# A minibinder against an Actinomycetes zinc-finger domain-containing protein

The starting design is a 94-residue helical minibinder that lays its long first helix across the target, a zinc-finger domain-containing protein from Actinomycetes.

Target: MTKREPLSPEAVERLIAATEPWLSCDDCFEQIDAAIDKVVDSTGSMSEELRVHLSACAVCCEEARSLAALVAEEHGLSPAEAVARLDAALRIR

Starting design: PLNPNSSLSLPEQILRRIAYEERKPVYEQLDQIQELLKATIESFKSIPREDAEALINANLDAFLASTDSPEVKAHARRRFSDLKELTKEVLAQQ

This is the structural model for those sequences.
Amino acid sequence: MTKREPLSPEAVERLIAATEPWLSCDDCFEQIDAAIDKVVDSTGSMSEELRVHLSACAVCCEEARSLAALVAEEHGLSPAEAVARLDAALRIR
Amino acid sequence: PLNPNSSLSLPEQILRRIAYEERKPVYEQLDQIQELLKATIESFKSIPREDAEALINANLDAFLASTDSPEVKAHARRRFSDLKELTKEVLAQQ
């Protein structure tokens, strides 16, 4: 392939796919309360779309960590324990 | 918008939504970064592949000039750096 040719359509689609799926920050905000409750009390998993967003968006991730700390007492946990459960859920795979 | 099954009380949920809305310009710019990444990648169809990295850098620089928010800048730099590295990998495979 010459350096003057464009990237192939297949290469472009591969790059686009690598940036998806992306939730909006609004979508993340609407979903995060329920997801945090499930992760903190170990009654469910986080959707892949939400995990990908939180892994890519430090602003939303810090808000999610604050939320986990806020709800910890309702789940019988310290704030640090609740945040650790969120961090573990985000590192899976 | 309010979730009666949440661990948060309704007043807490309301306060969280108010705080989120106060920061809305930040979140909108984060979403704009995603759209800019996609637009940048679509442009690769129309430029020489050797120019892909320069386009990534130029679009990042233009975006950074459009915002004063350190959080938005940090997010843009991370996302564009990841795209640049992936683009280099794709180019090396061709």

The binder's opening loop touches the target's last helix, and its own third helix runs beside the first. The start of its second helix pairs with the target's N-terminal backbone. All structures and binding outcomes here come from computation, not experiment. Each trial mutates the parent sequence, meaning the best design so far.

## Helix 1 and the target's cysteine patch

Problem 1. Binder Y20 hydrogen-bonds to target C25 and D26 and packs on F29. Binder E42 touches target I16, and binder L86 touches target L15. What does Y20->I + E42->L + L86->I do?

Solution. Computed binding goes down. The other two positions keep their packing, but binder I20 retains only target F29. Losing the tyrosine's hydrogen bonds is a likely cost.

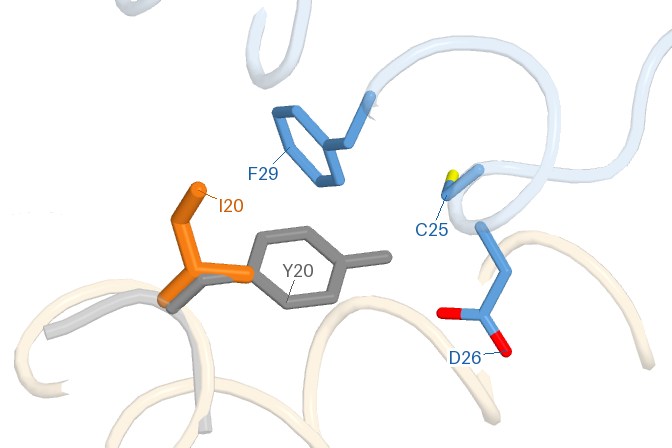
Y20->I beside target C25, D26 and F29, with the old side chain gray, the new one orange and target residues blue. These views use one predicted model apiece and draw its polar contacts as dashes; a bond that most other predictions lack is treated as absent in the text.

Problem 2. Binder E12 has no steady contact, while binder L30 rests on target C25 and V59. How does E12->K + L30->M fare?

Solution. The pair is predicted to be neutral. Binder K12 also makes no steady contact, and M30 adds target C57. Flexible methionine may simply stand in for leucine.

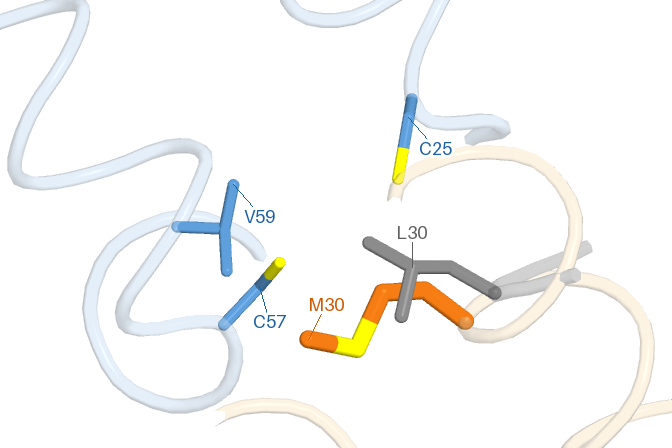
L30->M with target C25, C57 and V59.

Problem 3. Binder Y27 covers target C25, V59 and C60, and binder R79 packs on target W22. What follows from Y27->H + R79->K?

Solution. A predicted loss follows. Binder H27 hydrogen-bonds to target E63 but leaves V59 and C60, while binder K79 only grazes the target. One polar bond probably cannot replace that packing.

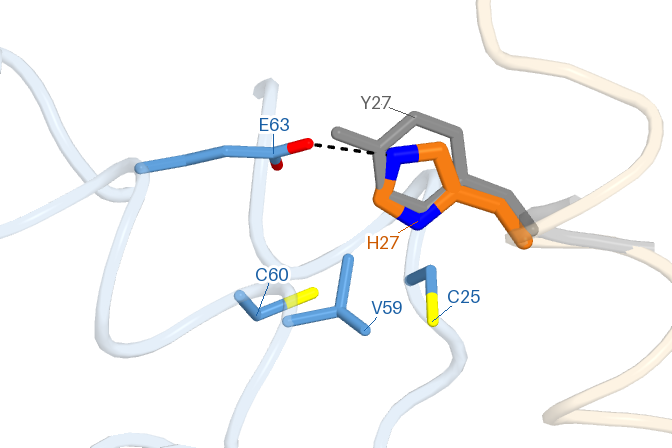
Y27->H with target C25, V59, C60 and E63.

Problem 4. Binder K24 forms a salt bridge with target D26. Binder D31 hydrogen-bonds to target W22 and the C25 backbone. What about K24->I + D31->Y?

Solution. This is predicted to be deleterious. Neither new residue holds a steady contact, suggesting that these spots need polar partners more than hydrophobic bulk.

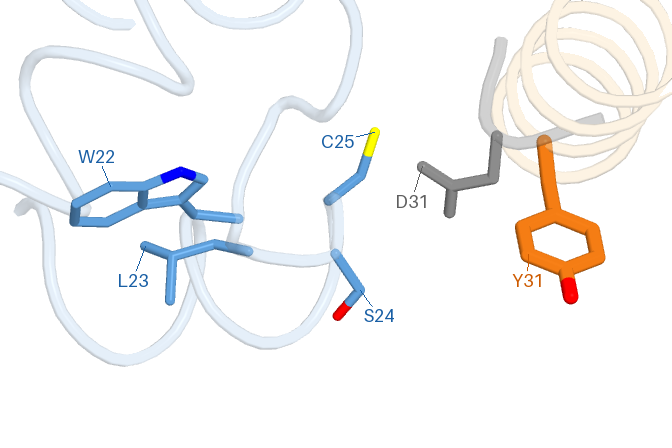
D31->Y with target W22, L23, S24 and C25.

## Polar contacts and the ends of the interface

Problem 5. Binder R16 forms a salt bridge with target D33, and binder R49 binds the target backbone at K3, E5 and P6. Does R16->H + R49->K change anything?

Solution. Computed binding falls. Binder H16 hydrogen-bonds to target D33 without the salt bridge, and binder K49 keeps just the backbone pairing with target E5 and some packing. Arginine's reach and multiple donors probably suit both sites.

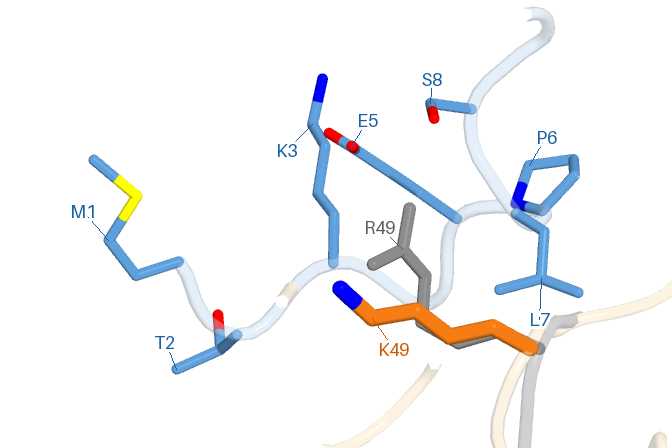
R49->K with target K3, E5, P6 and L7.

Problem 6. Binder Q13 grazes target D33, binder Y20 bonds to target C25 and D26, and binder Q34 bonds to the target's T19 backbone and touches W22. How does Q13->F + Y20->K + Q34->R fare?

Solution. The predicted loss is large. Binder F13 still only grazes, and R34 shifts to target P21. Binder K20 gains salt bridges with target D26 and E30, but these may be poor substitutes for tyrosine's backbone hydrogen bonds.

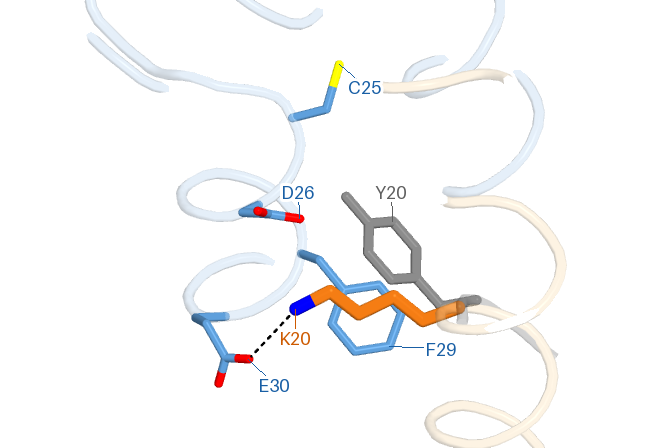
Y20->K with target C25, D26, F29 and E30.

Problem 7. Binder E35 has no steady contact, and binder E42 touches target I16 near the like-charged E13. What does E35->I + E42->P do?

Solution. Computed binding goes up, and this becomes the parent sequence. Binder I35 has no steady contact and P42 merely brushes target V12, so contacts explain little. Relieving charge repulsion may help, though trial 1 also removed E42 and fared worse.

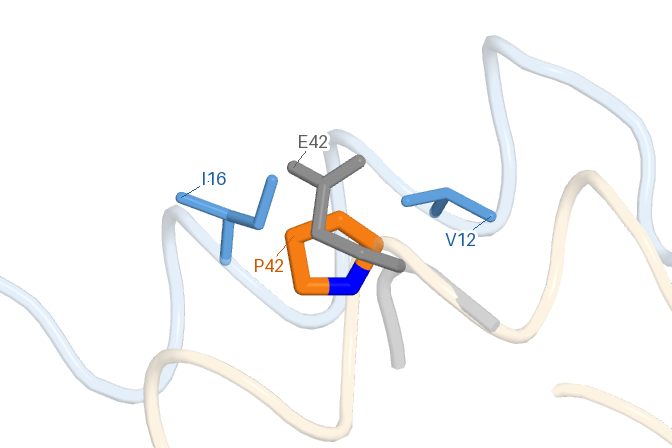
E42->P with target V12 and I16.

Problem 8. Binder K45, L86 and L91 pack on target V12, L15 and L7, respectively. What comes of K45->G + L86->E + L91->I?

Solution. A predicted loss results. Binder E86 packs on target L15 and A18, while binder G45 and I91 hardly reach the target. Glycine may be costly, since it removes a side chain and tends to loosen helices.

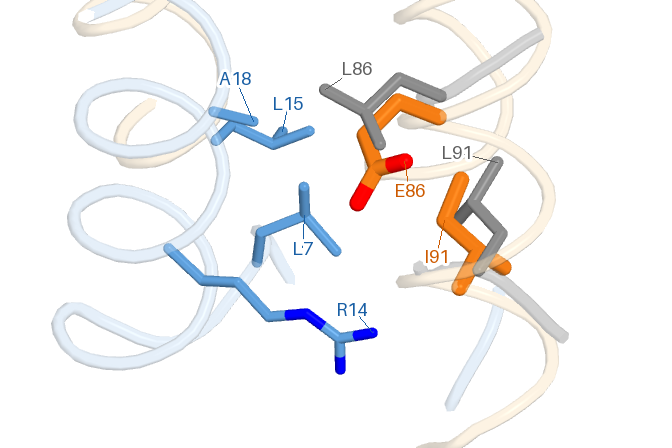
L86->E + L91->I with target L7, R14, L15 and A18.

## The middle of helix 1

Problem 9. Binder L30 sits on target C25 and V59, binder D31 bonds to the target's C25 backbone, and binder Q34 touches target W22. What about L30->Y + D31->S + Q34->M?

Solution. Computed binding drops sharply. Binder Y30 adds target C57 and binder M34 keeps target W22, but binder S31 loses steady contact. The missing backbone bond is a plausible cause, as is crowding by tyrosine.

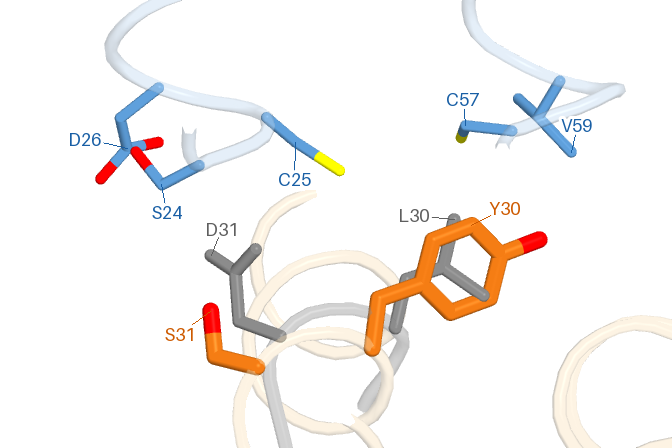
L30->Y + D31->S with target S24, C25, D26, C57 and V59.

Problem 10. Binder R17 and K24 form salt bridges with target E30 and D26, respectively, and binder Y20 also bonds to target D26. How does R17->A + Y20->E + K24->Q fare?

Solution. It is predicted to be strongly deleterious. Both salt bridges vanish, although binder Q24 hydrogen-bonds to target D26. Binder E20 puts negative charge beside that same aspartate, which this acidic surface probably repels.

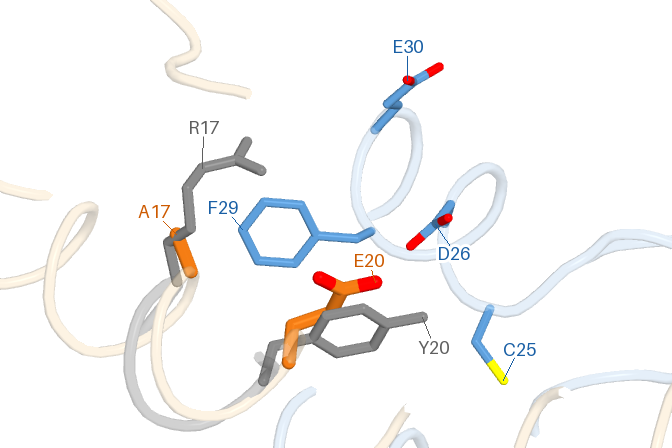
R17->A + Y20->E with target C25, D26, F29 and E30.

Problem 11. Binder L30 packs on target C25 and V59, and binder R79 now rests on target A56. What does L30->E + R79->W do?

Solution. Computed binding goes far down. Binder W79 keeps target A56, while binder E30 leaves target C25 and lies against C57 and V59. A carboxylate is probably unwelcome on this cysteine and valine patch.

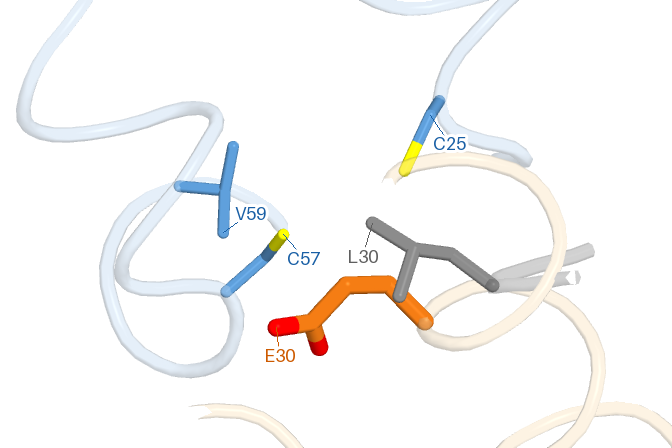
L30->E with target C25, C57 and V59.

Problem 12. Binder L30 touches target C25 and V59, while binder L86 and L91 touch target L15 and L7. What follows from L30->A + L86->E + L91->I?

Solution. This is a predicted gain and becomes the parent sequence. Binder A30 and E86 barely reach the target, and I91 packs on target L7. Binder V26 now meets target V59, and binder D31 and I35 pack on target W22. Alanine may let the helix settle closer, but trial 8, which shares the other two mutations, also changed K45 and so cannot isolate it.

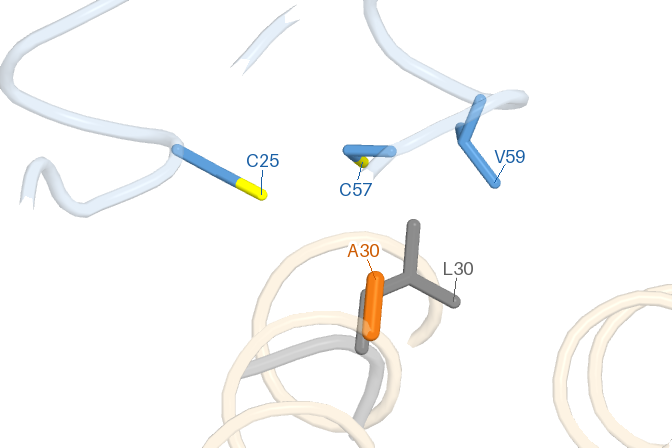
L30->A with target C25, C57 and V59.

## Around the target's first helix and W22

Problem 13. Binder K45 packs on target V12, and binder E50 pairs backbones with target K3. Does K45->R + E50->D matter?

Solution. Computed binding is about unchanged, so the parent sequence stays. Binder R45 adds a salt bridge with target E13, while binder D50 loses the backbone bond. The two effects may cancel.

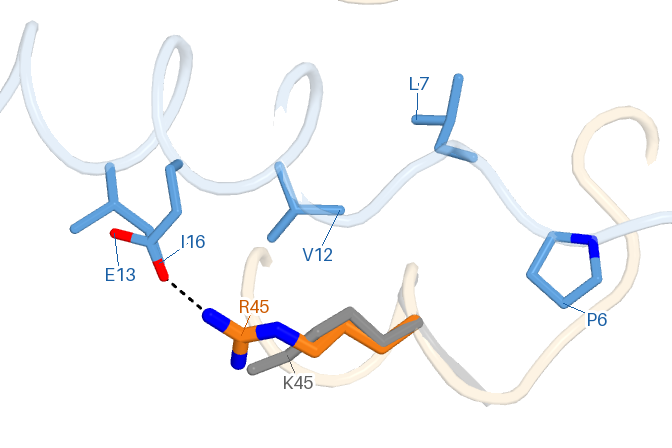
K45->R with target V12, E13 and I16.

Problem 14. Binder K38 hydrogen-bonds to target T19 and packs on W22. Binder E86 and T87 graze target L15. What about K38->E + E86->Q + T87->V?

Solution. The set is predicted to be deleterious. Binder Q86 still grazes and V87 packs on target L15, but binder E38 loses the lysine's contacts and approaches target E20. The charge reversal is the likeliest cause.

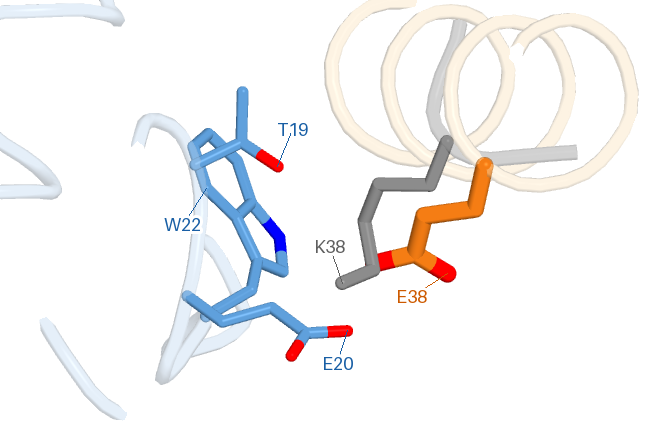
K38->E with target T19, E20 and W22.

Problem 15. Binder I41 packs on target L15 and I16, and binder I91 on target L7. How does I41->K + I91->T fare?

Solution. Computed binding declines. Binder K41 keeps its packing and hydrogen-bonds to target L15 and T19, but binder K38 loses its own bond there and T91 scarcely meets target L7. These nonpolar surfaces probably prefer hydrophobic partners.

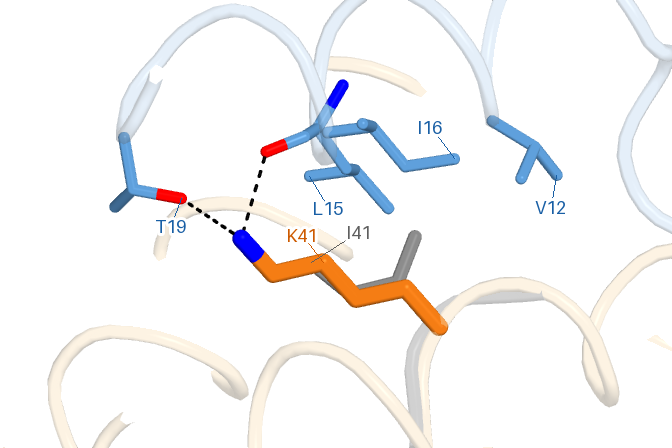
I41->K with target V12, L15, I16 and T19.

Problem 16. Binder Y20 bonds to target C25 and D26, and binder Q34 packs on target W22. What does Y20->W + Q34->H do?

Solution. The result is a predicted loss. Binder H34 touches target T19 and W22, while binder W20 packs on target D26 and F29 without hydrogen bonds. An aromatic ring seems insufficient without tyrosine's hydroxyl.

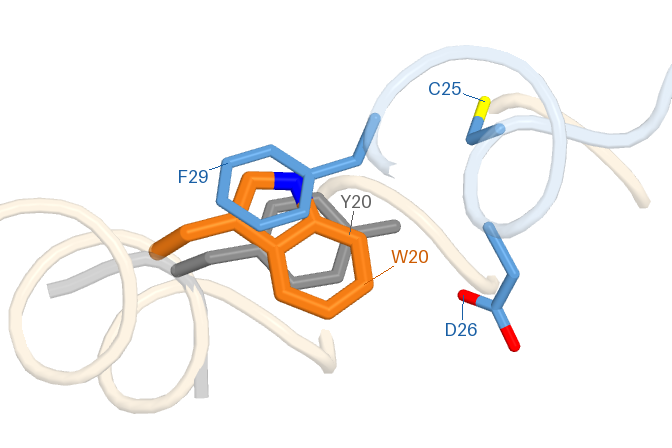
Y20->W with target C25, D26 and F29.

Problem 17. Binder A30, I47 and E71 lightly touch the target, around C25, P6 and V59 respectively. What comes of A30->V + I47->A + E71->K?

Solution. Computed binding falls steeply. Binder V30 packs on target C25 and C57, binder K71 forms a salt bridge with target E62, and binder A47 still only grazes. However, binder D31 and I35 leave target W22, so the added contacts may push the helix out of place.

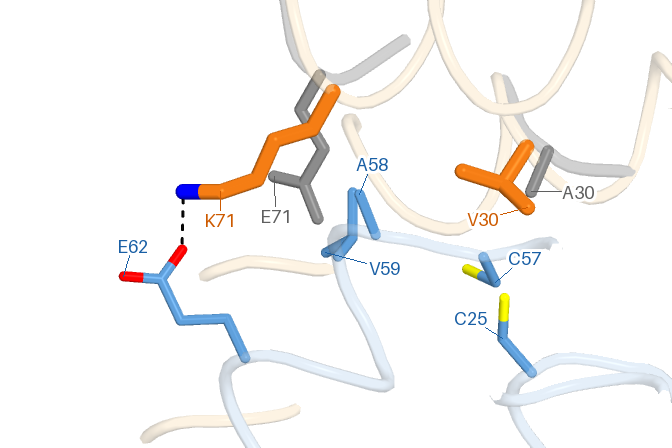
A30->V + E71->K with target C25, C57, A58, V59 and E62, the old binder laid onto the new pose.

## The whole interface

The best design comes from trial 12 and carries L30->A + E35->I + E42->P + L86->E + L91->I. Its computed binding is far better than the starting design's, and its interface is predicted with confidence.

Final design: PLNPNSSLSLPEQILRRIAYEERKPVYEQADQIQILLKATIPSFKSIPREDAEALINANLDAFLASTDSPEVKAHARRRFSDLKEETKEVIAQQ

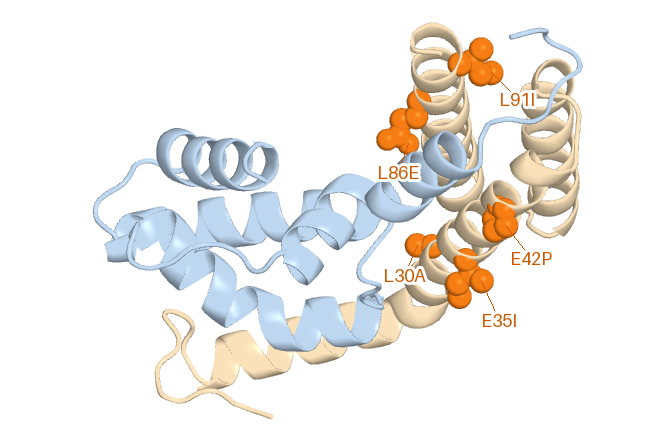
The final complex, with the target pale blue, the binder pale orange and side chains that differ from the start as orange spheres.

Because mutations came in groups, each position's preference is an inference. The predictions favor positive binder residues R16, R17 and K24 opposite target D33, E30 and D26, and binder Y20 hydrogen-bonding to target C25 and D26. At the cysteine patch they favor aromatic binder Y27, a small residue at 30, and D31 bonding to the target backbone. Binder Q34, I35 and K38 cover target W22.

Hydrophobic binder I41, F44 and I91 suit the target's L7, L15 and I16 surface, and binder R49 holds the target's N-terminal backbone. The predictions disfavor acids at binder positions 20, 30 and 38, polar replacements for hydrophobic packing, and new contacts that cost existing backbone hydrogen bonds.